The surface covered by the nanobody centred on a helix near the N terminus of its target, an MPN domain-containing protein from Alphaproteobacteria, and extended onto neighbouring loops and strands.

Target: MFDNWRAVTDYARAELAGQMTEQARTLYLDGRNQLISEKIQEGTVDTAPLYPREVVRGALEAGASALILIHNHPSGDPTPASADISVTRVVVEAAKVFDISVHDHLIVGRGEVFSMRGRGLL

Starting nanobody: QVQLQESGGGLVQPGGSLRLSCAASGSTSSIKMMGWYRQAPGKQRELVAAITSKGNTYYADSVKGRFTISRDNAKNTVYLQMNSLKPEDTAVYYCTALVYKTLREYWGQGTQVTVSS

The two are predicted to dock like this:
């Protein structure tokens, strides 16, 4: 279990809640769940910038054993869209081929953070 | 490792102001975020305000417009300016720092803020 979950969600909130466009971040973690690197991807209006190929490429380049996906909804509503759920499942399946775990996908709204793992969507 | 030292708490009347300070020492270049939590008796700790190394800020809805977080990079110190204080702001306020790599939070010992007439 990743035991710094509250700290990570607070960090995500502080960095992303005020963003005016969609931004995605991927936290790449080693086998001890220590942060190796953070990849930031800027989106356009109404489009989450999560591309499974780029997420998995980043994981392989970092030598990651696990990752956490984060993005914001500038609307302030952290409820995942159907596209958010679909892309997450593609990332999970692609990462599984390389024995890389996807710990969570966090969606940042105005002041709330939605955890897909916490809601059983992972 | 990071050590945090809070100061500035105390007793204040409703409508008054206090400024909390938190000085960080140790491996401060690895800090990604500093912030303030508070805990009132019998309640869960809540994040009140945070500032990241990039300068982004967060405020709880209950304090927006009344509290301001700021950072003095030269002194590795974070401040919480608390204006228009209300009795419900009474709590122990804890400074925190989130560090790169471990994603571990370090906590100060806390400072008591009491808002009462």
């Amino acid at each position: 279990m990743f035991d710094n979950w509250r700290a990570v969600t607070d960090y995500a909130r502080a960095e992303l809640a005020g963003q005016m466009t969609e931004q995605a971040r991927t936290l790449y973690l080693d086998g001890r769940n220590q942060l190796i690197s953070e990849k930031i991807q800027e989106g356009t209006v109404d489009t989450a910038p999560l591309y499974p190929r780029e997420v998995v490429r980043g994981a392989l380049e970092a030598g990651a054993s696990a990752l956490i996906l984060i993005h914001n909804h500038p609307s302030g509503d952290p409820t995942p869209a159907s596209a958010d759920i679909s892309v997450t499942r593609v990332v999970v399946e692609a990462a599984k081929v390389f024995d890389i775990s996807v710990h969570d996908h966090l969606i940042v709204g105005r002041g709330e953070v939605f955890s897909m793992r916490g809601r059983g969507l992972l | 490792q990071v050590q945090l030292q809070e100061s500035g708490g105390g007793l204040v009347q409703p409508g008054g102001s206090l400024r909390l300070s938190c000085a960080a020492s140790g491996s401060t270049s690895s800090i990604k975020m500093m912030g303030w939590y508070r805990q009132a008796p019998g309640k869960q700790r809540e994040l009140v305000a945070a500032i990241t190394s990039k300068g982004n800020t967060y405020y709880a809805d209950s304090v927006k417009g009344r509290f301001t977080i700021s950072r003095d990079n030269a002194k590795n110190t974070v401040y919480l300016q608390m204006n228009s204080l209300k009795p419900e702001d009474t709590a122990v306020y804890y400074c925190t720092a989130l560090v790169y790599k471990t994603l571990r939070e370090y906590w100060g010992q806390g400072t008591q803020v009491t808002v009462s007439s």

All structures and binding effects described here were computed, and would have to be confirmed by experiment. Each design was compared with the parent sequence, the best found up to that point. Replacements were all in the nanobody, which is numbered sequentially rather than by an antibody scheme.

## Design 1: M33S

In CDR1, M33 lay against D10 and Y11 of the target helix. Replacing it with serine brought a large predicted loss, and no reliable binding pose emerged. Serine was probably too short to cover that surface.

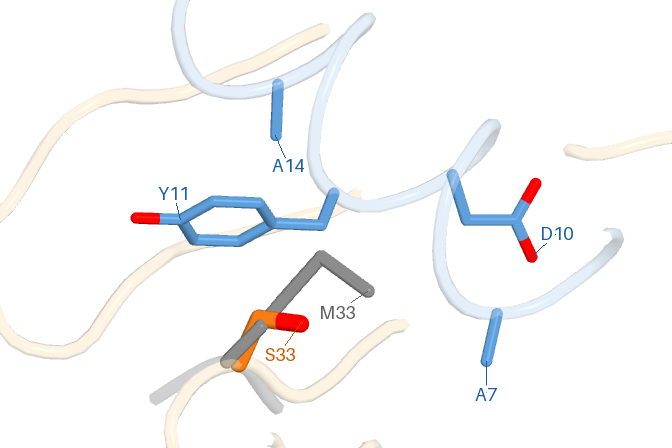
M33S beside target A7, D10, Y11 and A14, with the old side chain gray, the new one orange and target residues blue. Only one of the repeated predictions is pictured each time, with dashes for its possible hydrogen bonds; the text counts only contacts that most of the models share.

## Design 2: K101R+E105Q

Both replacements fell in CDR3. K101 made a backbone-to-backbone hydrogen bond with target L35, while E105 rested on target A7, near the like-charged D10. Predicted binding was essentially unchanged. R101 kept the backbone pairing and added bonds to the target backbone at L35 and I36, and Q105 hydrogen-bonded to D10. Extra bonds at exposed sites may merely replace bonds to water.

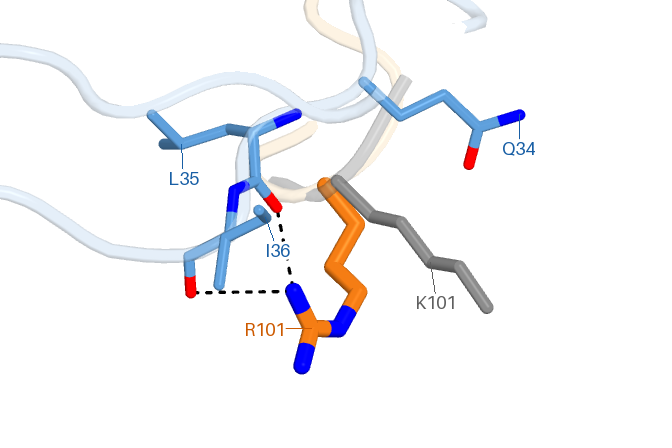
K101R with target Q34, L35 and I36.

## Design 3: R104F

R104 of CDR3 only grazed target N4. With phenylalanine there, the prediction hardly moved. The ring found no lasting contact, suggesting that this side chain contributed little to the interface.

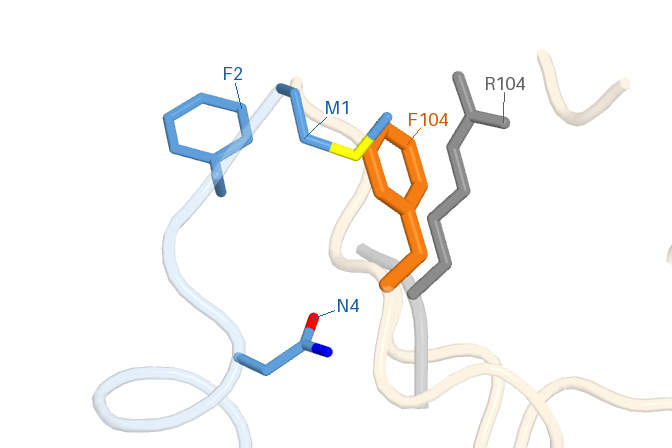
R104F near target M1, F2 and N4.

## Design 4: T52V

T52 in CDR2 sat against target A14 and E15 and hydrogen-bonded to E15. Valine produced a predicted loss and left the pose uncertain. Because valine has nearly the same shape but a methyl in place of the hydroxyl, the missing hydrogen bond was the likely cause.

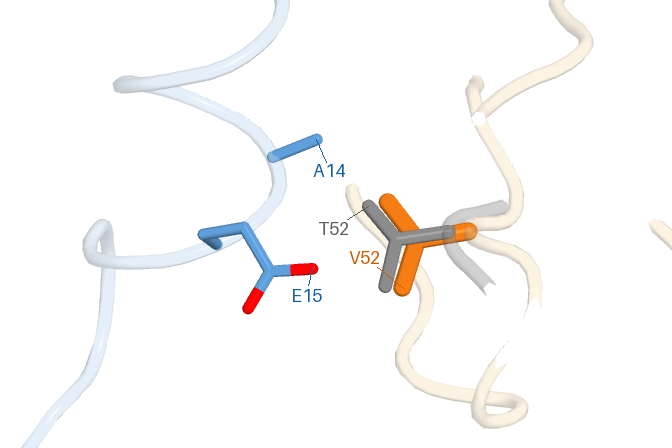
T52V beside target A14 and E15.

## Design 5: Y58Q+L98N

Y58 in CDR2 covered target R13 and A14, and L98 in CDR3 met target Y11. A large predicted loss followed the double replacement, with no dependable pose. Polar amides probably substituted poorly for nonpolar packing along the helix, although the two effects could not be separated.

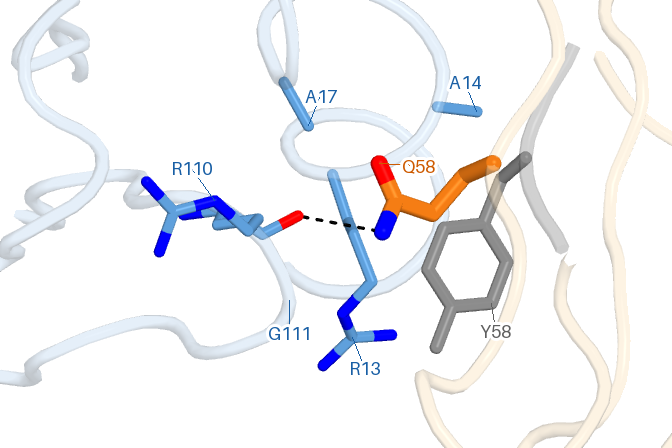
Y58Q with target R13, A14, A17, R110 and G111.

## Design 6: M33Q+K54R

M33 contacted target D10 and Y11, while K54 in CDR2 lay near the positively charged target R25. The pair gave neither a predicted gain nor a loss. Q33 hydrogen-bonded to the D10 backbone. R54 bonded to target Y11 and formed salt bridges with E15 and E38, but remained close to R25. Glutamine's length may have served where serine's had not, or the arginine may have offset a cost.

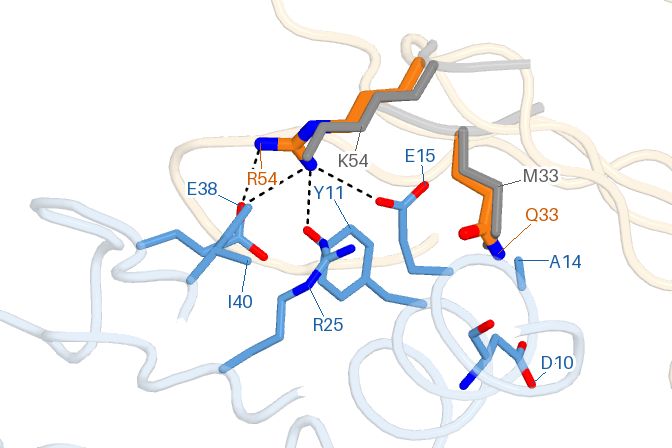
K54R and M33Q among target D10, Y11, A14, E15, R25, E38 and I40.

## Design 7: T52H+R104M

This design replaced T52, the partner of target A14 and E15, and R104, which brushed target N4. The predicted loss was large, and the nanobody could not be placed with confidence. Since position 104 had tolerated phenylalanine, the likelier cause was histidine, too bulky to reproduce threonine's close fit and hydrogen bond.

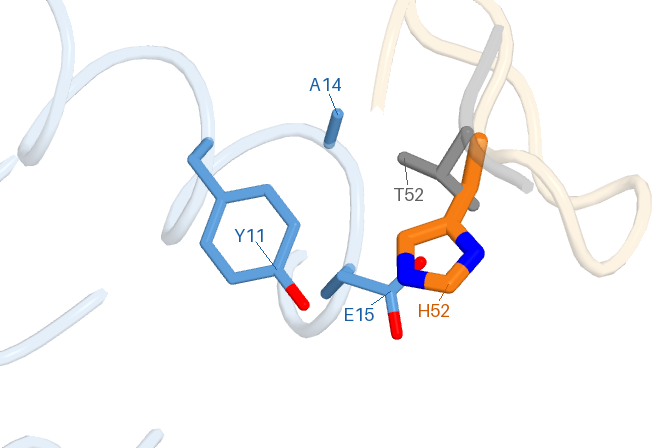
T52H, laid onto the earlier design's pose, with target Y11, A14 and E15.

## Design 8: T57I+E105T

T57 in CDR2 made marginal contact with target A14, and E105 lay on target A7 near D10. Together the replacements yielded a predicted gain, and this design became the parent sequence. I57 and T105 only skimmed A14 and A7, while the nanobody's L98 now also reached A7. Removing the negative charge near D10 may have helped, but design 2 had done so without benefit. The contacts did not settle which replacement mattered.

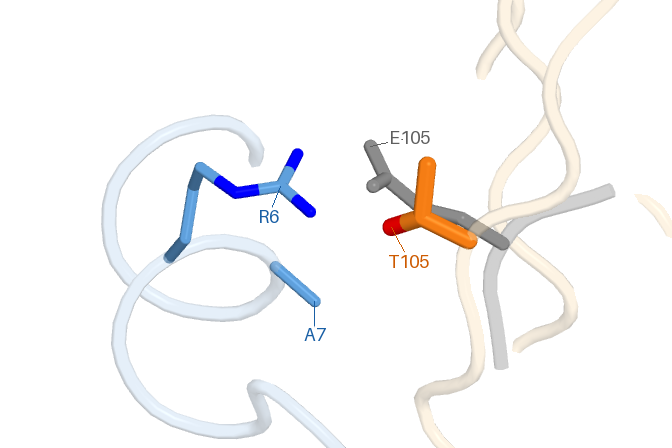
E105T beside target R6 and A7.

## Design 9: L103Y

In the new parent sequence, L103 of CDR3 touched target F2 and N4. Tyrosine led to a predicted loss. It met target N4, V8 and L35 but not F2, and the nanobody's L98 lost contact with target Y11. The hydroxyl may have been poorly accommodated in these largely nonpolar surroundings.

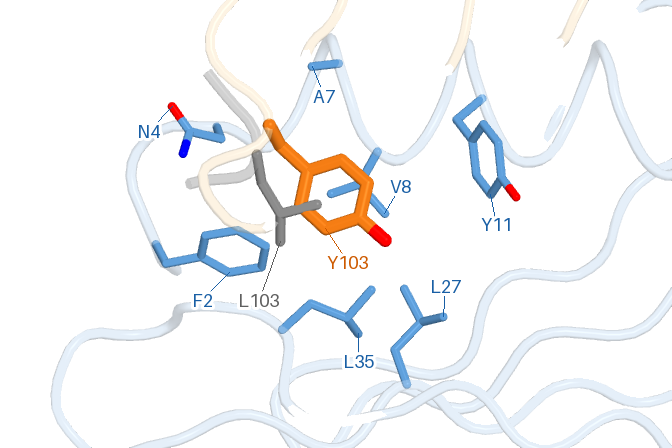
L103Y among target F2, N4, A7, V8, Y11, L27 and L35.

## Design 10: Y100L

Y100 in CDR3 leaned on target L35. Leucine gave a predicted gain and was carried forward. L100 contacted both Y11 and L35 of the target, while the nanobody's K101 added a bond to the L35 backbone and its L103 reached target V8. The smaller, branched side chain apparently let the loop seat more closely.

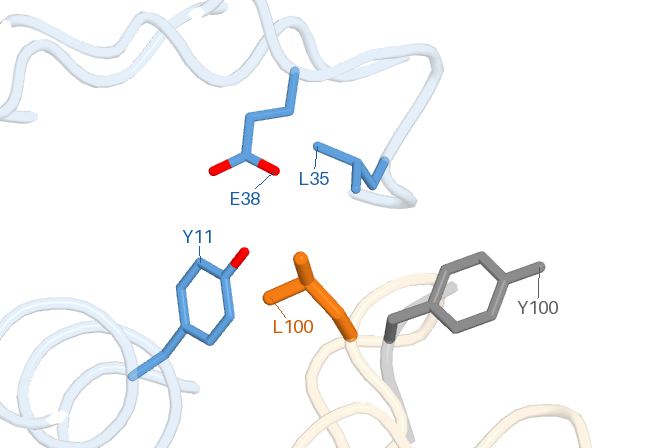
Y100L with target Y11, L35 and E38.

## Design 11: L103F

L103 now rested on target N4 and V8. Changing it to phenylalanine brought a further predicted gain, making this design the parent sequence. The ring retained both contacts and added target F2, L27, L29 and L35, and elsewhere the nanobody's K54 formed a salt bridge with target E38. Phenylalanine seemed to fill a hydrophobic pocket that leucine had only partly occupied.

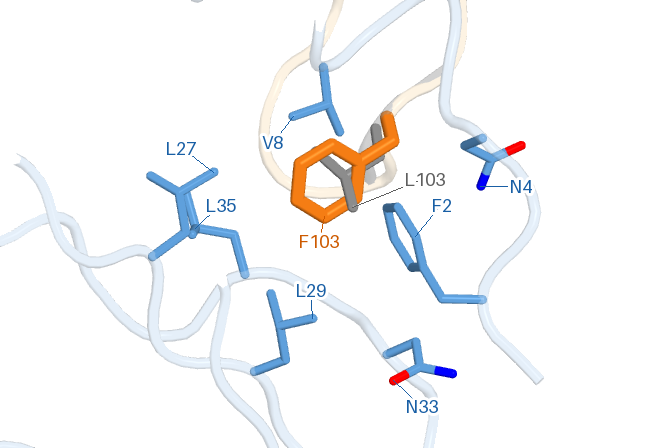
L103F among target F2, N4, V8, L27, L29, N33 and L35.

## Design 12: K101R

K101 held the backbone of target L35 through main-chain pairing and an additional hydrogen bond. Arginine, tested here alone, left predicted binding about level. The pairing survived without the additional bond, and framework residue D61 gained a salt bridge to target R110. Main-chain pairing, available to either residue, was probably what counted.

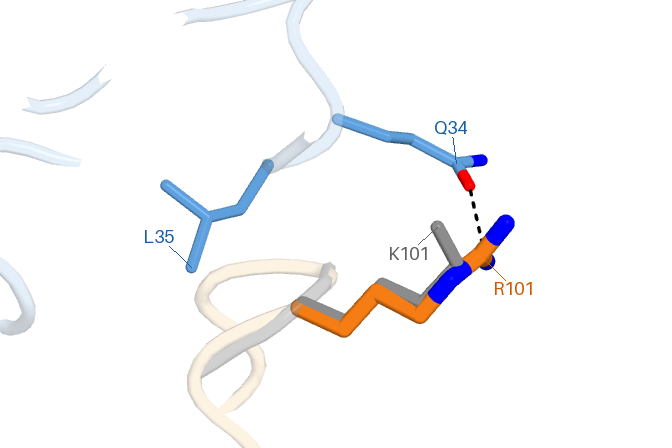
K101R beside target Q34 and L35.

## Design 13: L98Y

L98 was nestled against target A7 and Y11. Tyrosine caused a large predicted loss. It kept both contacts and added target V8, but the nanobody lost F103's contact with target F2 and K54's salt bridge to target E38. The larger ring may have pushed the partners out of their close fit.

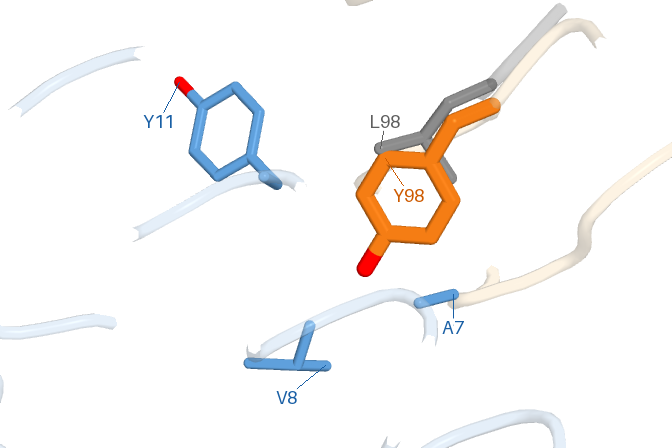
L98Y against target A7, V8 and Y11.

## Design 14: S53T+K101R

S53 in CDR2 had no persistent target contact, and K101 bonded to the backbone of target L35. No appreciable change was predicted. T53 likewise stayed clear of the target. R101 kept the L35 bonds and added one to target Q34, a benefit perhaps cancelled by the nearby positive charge of target R32.

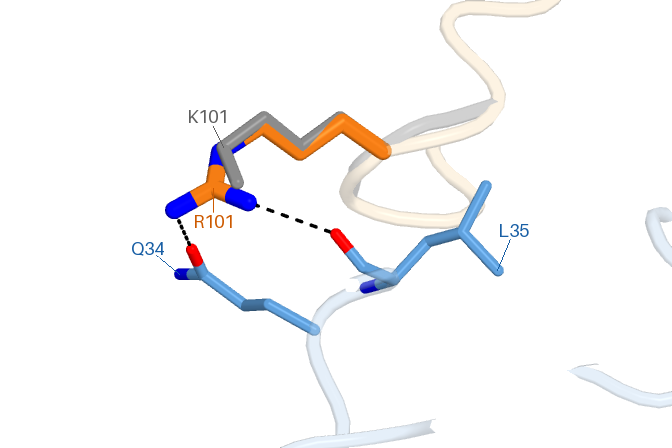
K101R near target Q34 and L35.

## Design 15: S30L+K101R

S30 in CDR1 lay outside the contact area, while K101 paired with target L35. This design was predicted to bind much like the parent sequence. L30 found no stable partner and R101 preserved the main-chain pairing, so the important contacts were presumably undisturbed.

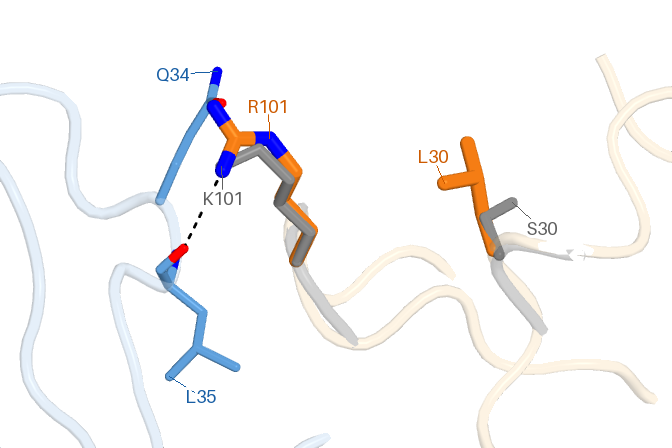
K101R and S30L, shown with target Q34 and L35.

## Design 16: F103Y

F103 occupied the pocket formed by target F2, N4, V8, L27, L29 and L35. Adding a hydroxyl resulted in a large predicted loss. Tyrosine kept most of these contacts but exchanged target L27 for Q34. As in design 9, the pocket seemed ill suited to a polar tip, which is costly to bury without a hydrogen-bond partner.

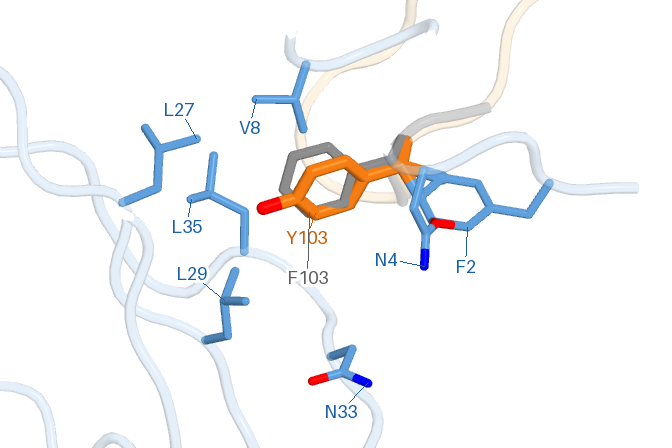
F103Y among target F2, N4, V8, L27, L29, N33 and L35.

## What the target favored

The best sequence was design 11, which carried T57I+Y100L+L103F+E105T. It showed a large predicted gain over the starting nanobody and a confidently modelled interface.

Final nanobody: QVQLQESGGGLVQPGGSLRLSCAASGSTSSIKMMGWYRQAPGKQRELVAAITSKGNIYYADSVKGRFTISRDNAKNTVYLQMNSLKPEDTAVYYCTALVLKTFRTYWGQGTQVTVSS

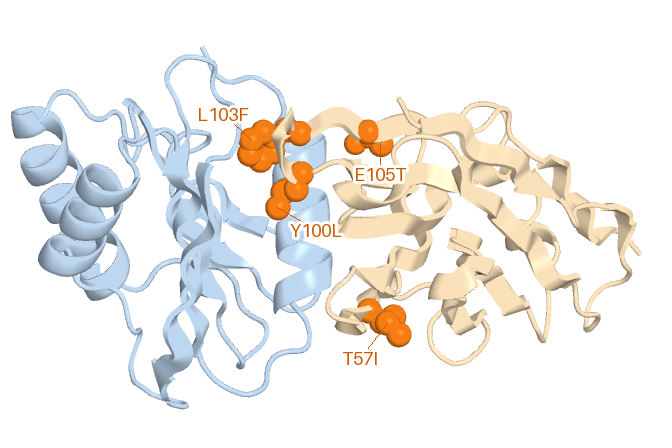
The whole final complex, with the target pale blue, the nanobody pale orange and side chains that differ from the start as orange spheres.

The predictions favored well-fitted nonpolar side chains in CDR3: phenylalanine at 103 in the pocket lined by target F2, V8, L27, L29 and L35, leucine at 100 between target Y11 and L35, and leucine at 98 against target A7 and Y11. Tyrosine fared worse at all three positions. Position 101 paired with the backbone of target L35 and accepted either lysine or arginine.

Along the target helix, the predictions favored a long side chain at nanobody position 33 and a small hydroxyl-bearing one at 52, where threonine bonded to target E15. The nanobody's Y58 covered target R13 and A14, and its Y37 and N56 bonded to target D10 and E15, though none of the three was tested alone. I57 and T105 were favored as a pair, while the replacements at 30, 53 and 104 offered no evident benefit.

The changes to avoid, by these predictions, were shortening position 33 to serine, removing the hydroxyl at 52, making 58 and 98 polar amides together, enlarging 98 and putting a hydroxyl into the pocket at 103.